Mutating a nanobody against a Mogibacterium DUF2513 protein

The target, a DUF2513 domain-containing protein from Mogibacterium: MRLNPDCMRDVLLVVEEHLPLNDSLPMTDLISLLPNYSEDELTYTCLKLKEGGFLKIFDFPVNRGFIVNEIQQLTYEGHQFLENIRNQSTWETVKQKLSFLGSSSVQAIMSVASQVIIEKLKS

The starting nanobody, numbered sequentially rather than by an antibody scheme: QVQLVESGGGVVQPGRSLRLSCAASGSNFYLIIMGWYRQAPGKQRELVASIEILRRTTNYADSVKGRFTISRDNSKNTMYLQMNSLKPEDTAVYYCYAKVVISRRGEKGETYDYWGQGTQVTVSS

Co-folded model of the target and the binder:
């Protein structure tokens, strides 16, 4: 399964908006808040955001993969990353560069987003 | 369940302003969209203004663009409609609207539409 950059950004936006202080966001609620993405795509996206250090999640392995139970935190790095990709004009530019490169990894998105922000600051 | 409580309606002269507010309350819910609809006598209910919560995208009816502004309290489930330069054709009952997800323990939540009771706005000389 490939990372969908729009799904990734939407997950970060939902977590920022709806994760309560001193509480968690159940995965079932995330799925309900983003009904245009499959449960598998949302699970995959959350696991990749965890691997990238942007989310703290409670997950556990099963016979053929992982179950994400809840999202516990949008990390400091997650907040910074979201700020770089929140602006829709910036985000469209990021996606165009990713499409040209043929990459959609969290690391590639982070690198391209940082570059786009730096270029905007110089103009 | 979610309750929507409106306030701020009244009678004003043309060219004046009113501010409507709507507070959403309840437990285990997430706001997706909030908005204002209006219904004049003998007409269908129409969208006036809305805000999509996640991307903070606003939408306005053409008849109110530049005169009305929708906004949210940063820390609360309260929405406002600032209505400037009011005209007689703005006379209607104004309804608060919310689309929400109701959280269900251990299960997918469901999406629901909620409506307020309505508040009368009358613009006449």
């Amino acid at each position: 399964m490939r990372l969908n950059p729009d799904c990734m950004r939407d997950v970060l936006l939902v977590v920022e908006e709806h994760l309560p202080l001193n509480d968690s966001l159940p995965m079932t609620d995330l799925i309900s808040l983003l009904p245009n993405y499959s449960e598998d795509e949302l699970t995959y996206t959350c696991l990749k955001l965890k691997e990238g250090g942007f989310l703290k999640i409670f997950d556990f392995p099963v016979n053929r993969g992982f179950i994400v139970n809840e999202i516990q935190q949008l990390t400091y790095e997650g907040h910074q990353f979201l700020e770089n990709i929140r602006n829709q004009s910036t985000w469209e530019t990021v996606k165009q560069k990713l499409s040209f490169l043929g990459s959609s990894s969290v690391q590639a998105i982070m690198s391209v987003a940082s570059q786009v922000i730096i270029e905007k600051l110089k103009s | 369940q979610v309750q929507l409580v409106e306030s701020g309606g009244g009678v004003v002269q043309p060219g004046r302003s009113l501010r409507l507010s709507c507070a959403a309350s309840g437990s285990n819910f997430y706001l997706i969209i909030m908005g204002w609809y209006r219904q004049a006598p003998g007409k269908q209910r129409e969208l006036v203004a809305s805000i999509e919560i996640l991307r903070r995208t606003t939408n306005y009816a053409d008849s109110v663009k530049g005169r009305f502004t929708i906004s949210r309290d940063n820390s609360k489930n309260t929405m406002y409609l600032q209505m400037n330069s009011l005209k007689p054709e703005d006379t209607a009952v104004y309804y608060c609207y919310a689309k929400v997800v109701i959280s269900r323990r251990g299960e997918k939540g469901e999406t629901y539409d909620y409506w307020g009771q309505g508040t009368q706005v009358t613009v006449s000389s």

Every structure and binding outcome here is a computed prediction, and nothing has been measured.

Q: The starting nanobody is the first template. In its CDR3, the backbone of G109 hydrogen-bonds to target S32. Is the G109L variant predicted to bind more tightly?

A: No; predicted binding is far weaker, and the variant has no reliable docked position. Glycine can sit very close to a helix and adopt backbone angles that other residues resist, so leucine may crowd the site or reshape the loop.

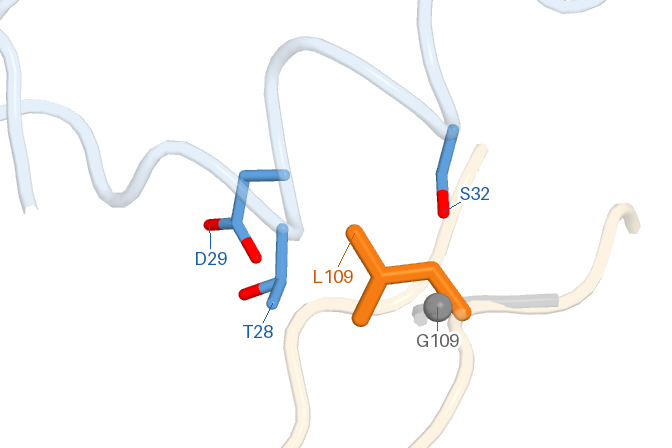
G109L beside target T28, D29 and S32, with the old side chain gray, the new one orange and target residues blue. The close-ups each come from a single predicted structure, whose polar contacts are dashed; the text counts only contacts that most of the models share.

Q: L54, in CDR2, rests against the target's helical residues L13, V14 and E17. Is it true that L54V would leave predicted binding unaffected?

A: Yes, essentially unaffected. Valine reaches the same residues, which suggests that this largely hydrophobic patch accepts a shorter aliphatic side chain. With no gain, the template keeps leucine.

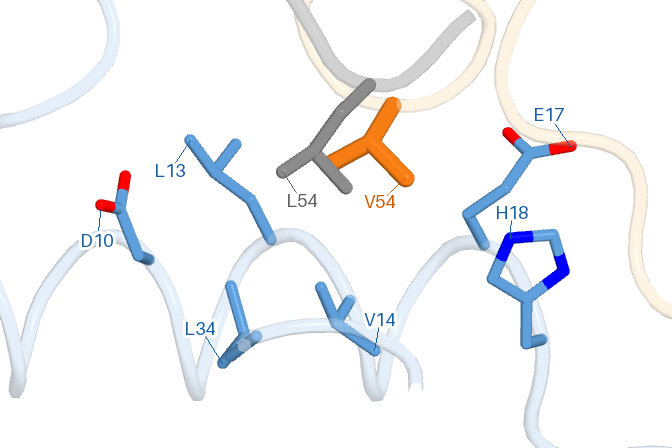
L54V with target L13, V14, E17 and their neighbours.

Q: I32, in CDR1, only grazes target L33, while V101, in CDR3, lies against target S32 and L33. What is the expected binding outcome of I32L/V101G?

A: Probably greatly diminished binding. The model cannot place this variant with confidence. Glycine removes the side chain that covered L33 and may loosen CDR3, but I32L could also contribute.

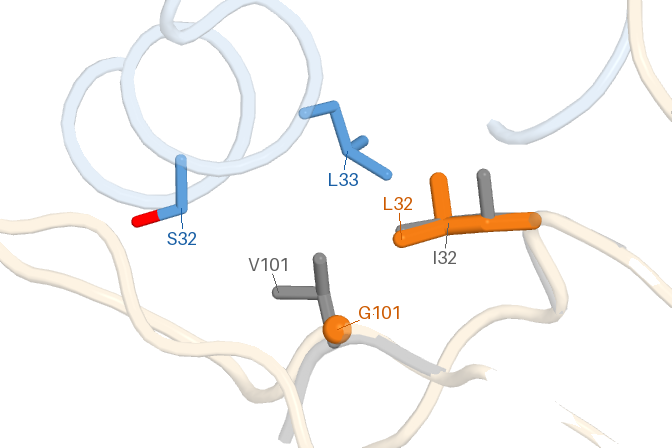
I32L/V101G laid onto the template's pose, with target S32 and L33.

Q: L54 contacts target L13, V14 and E17. K108, in CDR3, leans on target I31 and E39 and forms a salt bridge with the latter. Is complex formation predicted to be favoured or disfavoured by L54I/K108Y?

A: Favoured, and this variant becomes the template. I54 keeps leucine's partners. Y108 lies against target T28 and I31 and hydrogen-bonds to E39. The ring may offer broader packing while its hydroxyl still satisfies the carboxylate, although the gain cannot be assigned to either mutation alone.

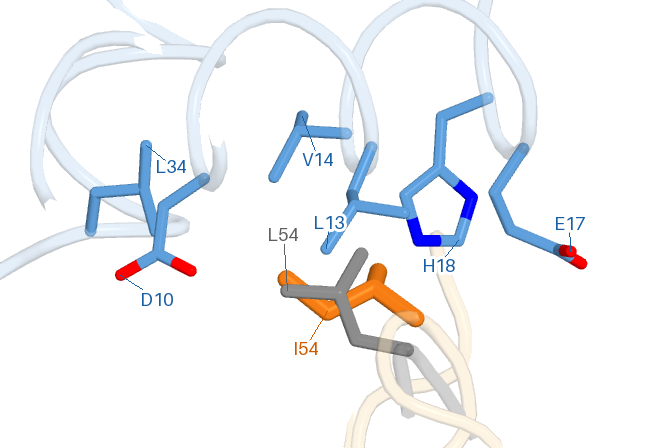
The L54I half of the variant, with target L13, V14, E17 and their neighbours.

Q: Y30, in CDR1, nestles among target H18, L25, D29 and L33 and hydrogen-bonds to D29. What's the verdict on Y30W?

A: Unfavourable, with much weaker predicted binding and no dependable pose. Tryptophan is also aromatic, but it is bulkier and lacks the hydroxyl. The site probably needs tyrosine's particular shape and hydrogen bonding.

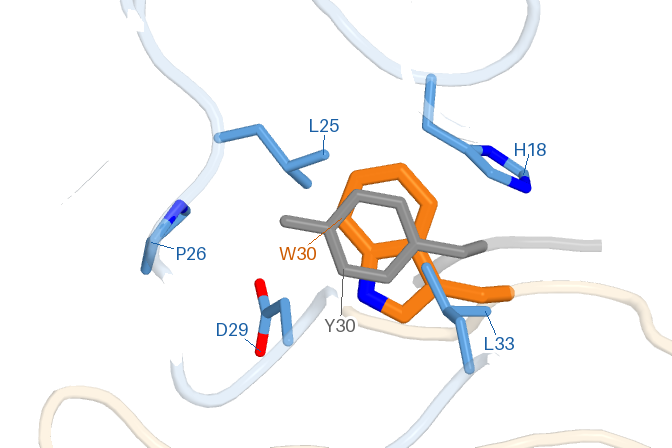
Y30W among target H18, L25, P26, D29 and L33.

Q: In the template, R56 of CDR2 forms a salt bridge with target E16 but also sits near the positively charged target R86. S103 of CDR3 hydrogen-bonds to target D29. Which better describes the R56Y/S103Y variant in the model: a stronger binder than the template, or a weaker one?

A: A much weaker one. Y56 finds no lasting partner, and Y103 rests on D29 without the hydrogen bond. The backbone hydrogen bond from nanobody E107 to target T28 also disappears. These losses probably outweigh any relief of repulsion from R86, though each mutation's share is unknown.

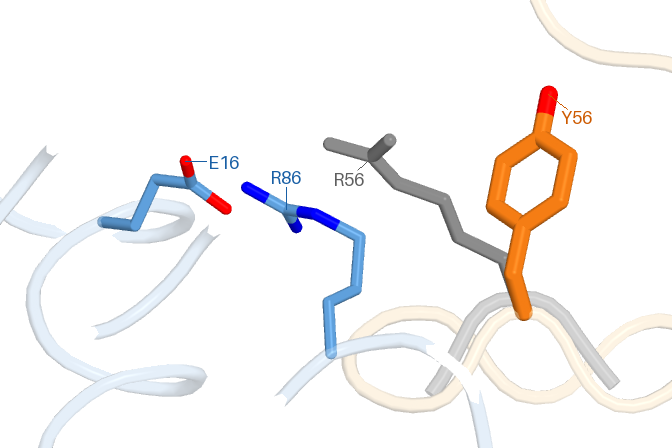
The R56Y half of the variant, with target E16 and R86.

Q: Y30 bridges target H18, L25, D29 and L33. R55, in CDR2, makes a salt bridge with target D10 and lies close to the like charge of target R9. Is the Y30T/R55N variant predicted to bind more tightly than the template?

A: No; it is predicted to bind far more weakly, and its placement is uncertain. Threonine has a hydroxyl but neither the reach nor the surface of tyrosine, and asparagine cannot form a salt bridge. Either change could be responsible.

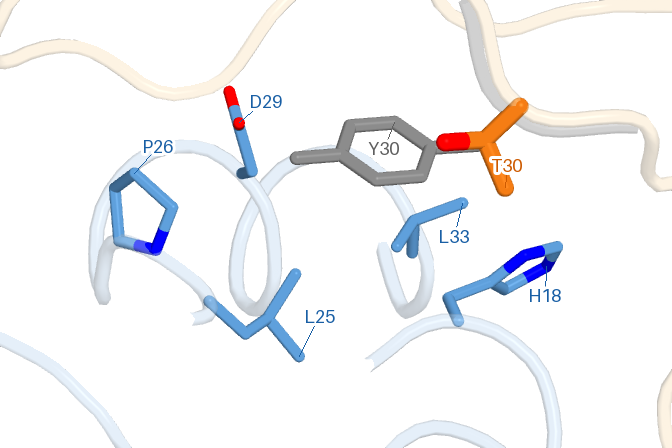
The Y30T half of the variant, laid onto the template's pose near target H18, L25, D29 and L33.

Q: Y30 holds its hydrogen bond to target D29 amid H18, L25 and L33, and I54 covers target L13, V14 and E17. Is it true that Y30I/I54P would leave predicted binding unaffected?

A: No, predicted binding would drop sharply, with no convincing complex emerging. Isoleucine lacks both ring and hydroxyl, while proline restricts the backbone and may distort CDR2. The variant does not separate these effects.

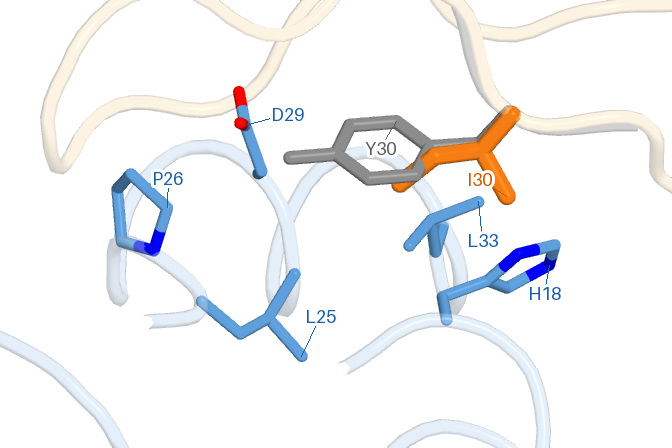
The Y30I half of the variant, laid onto the template's pose near target H18, L25, D29 and L33.

Q: G109 meets the target through its backbone hydrogen bond to S32. What is the expected binding outcome of G109N?

A: Probably greatly diminished binding. Yet N109 keeps that bond and adds one to target D29, and nanobody R105 now touches target P26. The contacts do not explain the decline. As with leucine, a side chain here may strain a loop that suits glycine.

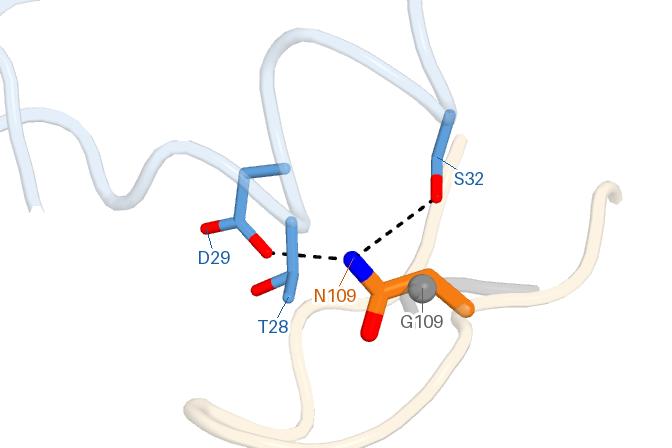
G109N with target T28, D29 and S32.

Q: R55 pairs with target D10 while sitting near target R9. Is complex formation predicted to be favoured or disfavoured by R55Y?

A: Favoured, and the mutation joins L54I/K108Y in the template. Y55 hydrogen-bonds to D10 and lies against both D10 and target L13. A neutral ring probably suits this mixed surface because it still engages the acid, adds hydrophobic contact and avoids repelling R9.

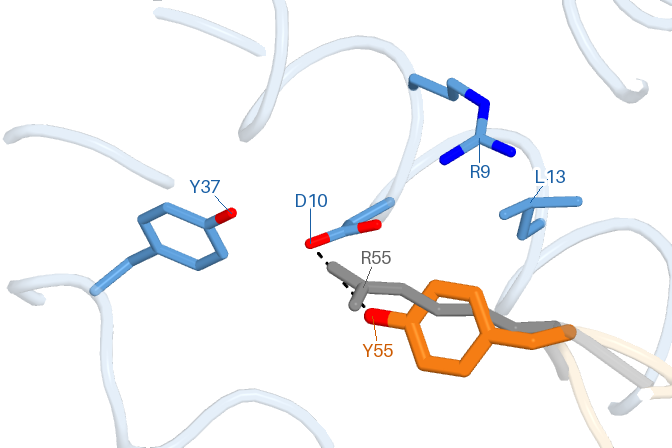
R55Y with target R9, D10, L13 and Y37.

Q: Nanobody I32 makes only glancing contact with target L33. What's the verdict on I32V?

A: Neutral. Predicted binding is about the same, and the template keeps isoleucine. Valine brushes L33 just as lightly, so the missing methyl group seems to matter little.

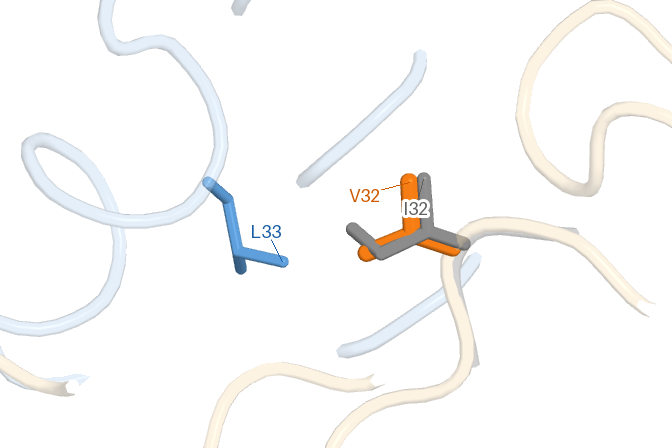
I32V beside target L33.

Q: R56 has its salt bridge to target E16, near R86, and G109 has its backbone bond to target S32. Which better describes the R56T/G109S variant in the model: a stronger binder than the template, or a weaker one?

A: A far weaker one, which settles into no trustworthy pose. Threonine gives up the charge that paired with E16, and even serine may be too much at position 109. Both explanations agree with earlier variants, and neither is isolated here.

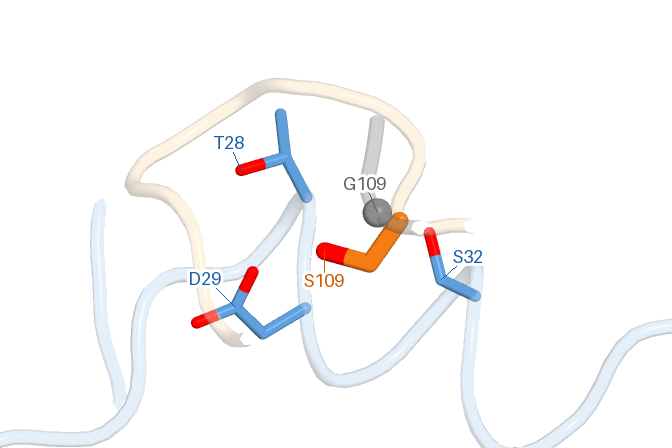
The G109S half of the variant, laid onto the template's pose near target T28, D29 and S32.

Q: Y108 now lies against target T28, I31 and E39 and hydrogen-bonds to E39, while its neighbour G109 bonds to target S32. Is the Y108R/G109L variant predicted to bind more tightly than the template?

A: No; predicted binding is much weaker. R108 makes no persistent contact, although its charge complements E39. L109 presses on target D29 and S32 without the backbone bond. Nanobody V101 also loses touch with S32, and E107 loses its bond to T28. CDR3 appears displaced, and since G109L was damaging alone, arginine need not be the cause.

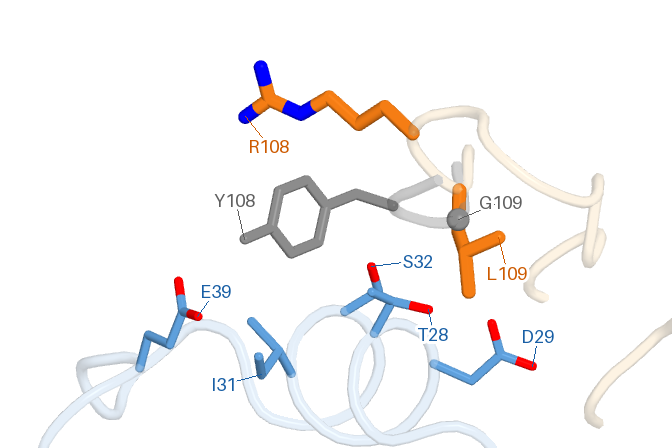
Y108R/G109L with target T28, D29, I31, S32 and E39.

Q: Nanobody S103 hydrogen-bonds to target D29. Is it true that S103G would leave predicted binding unaffected?

A: No, predicted binding would fall steeply, and the docking becomes unreliable. Glycine removes the hydroxyl and adds flexibility. Together with the bond lost by Y103, this suggests that a small hydrogen-bond donor helps hold CDR3 against D29.

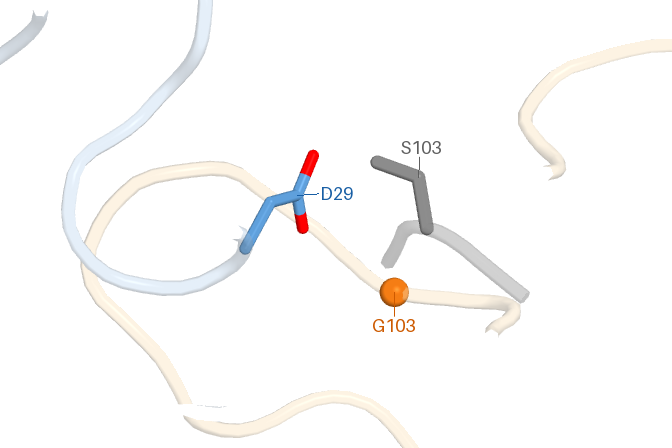
S103G laid onto the template's pose, with target D29.

Q: R105, in CDR3, has no consistent contact with the target. What is the expected binding outcome of R105F?

A: Probably diminished binding. F105 does not engage the target either, but the backbone bond from nanobody E107 to target T28 is lost. The effect may be indirect, through the shape of the loop or the loss of positive charge facing an acidic surface.

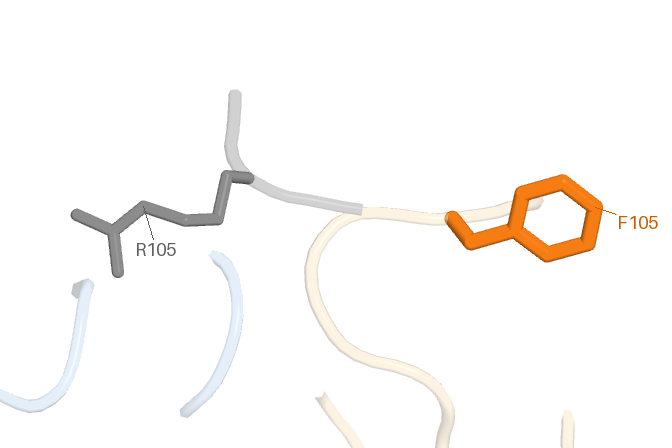
R105F with the template laid onto the variant's pose, and no target residue close enough to draw.

Q: Y30 sits among target H18, L25, D29 and L33, bonded to D29. Y55 rests on target D10 and L13, bonded to D10. Is complex formation predicted to be favoured or disfavoured by Y30L/Y55A?

A: Strongly disfavoured, with no well-defined pose. Each mutation removes a ring and a hydroxyl from beside a target aspartate, so either or both could account for the decline.

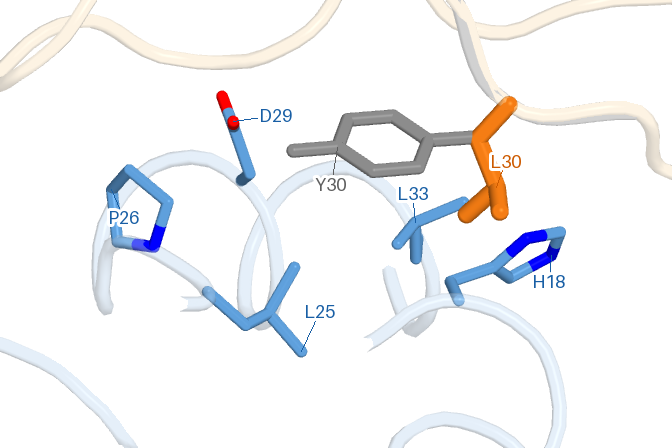
The Y30L half of the variant, laid onto the template's pose near target H18, L25, D29 and L33.

The best design overall is L54I/R55Y/K108Y. It is predicted to bind far better than the starting nanobody, although confidence in its modelled interface is only moderate.

Its sequence: QVQLVESGGGVVQPGRSLRLSCAASGSNFYLIIMGWYRQAPGKQRELVASIEIIYRTTNYADSVKGRFTISRDNSKNTMYLQMNSLKPEDTAVYYCYAKVVISRRGEYGETYDYWGQGTQVTVSS

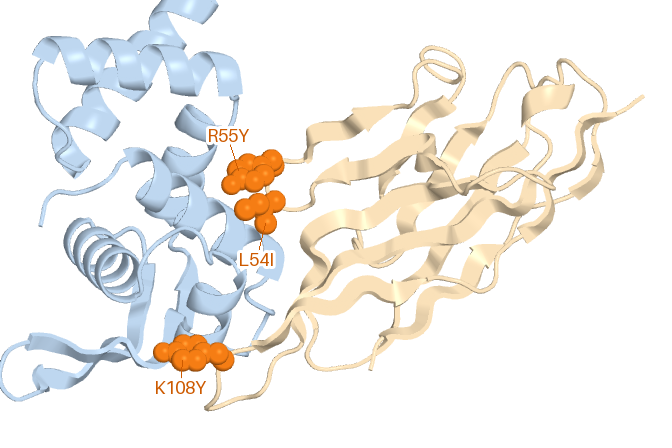
The final complex, with the target pale blue, the nanobody pale orange and the side chains that differ from the start as orange spheres.

For this largely helical, acid-rich target surface, the predictions favour side chains that combine packing with hydrogen bonding. Tyrosine fills that role at nanobody position 30, against target D29 and the adjoining H18, L25 and L33; at 55, against target D10 and L13; and at 108, against target T28, I31 and E39. Position 54 suits an aliphatic residue over target L13 and V14, while position 32 tolerates isoleucine or valine.

The models also favour keeping G109 against target S32, S103 bonded to target D29, and R105, which may support CDR3 indirectly. V101 over target L33 and R56 opposite target E16 seem worth retaining, though they are changed only in double mutants. Framework R72 and K76 form modelled salt bridges with target E17 and remain untested. The changes to avoid, by these predictions, are replacing Y30, adding a side chain at 109, returning a positive charge to 55 beside target R9, and disturbing the backbone bonds from CDR3 to target T28 and S32.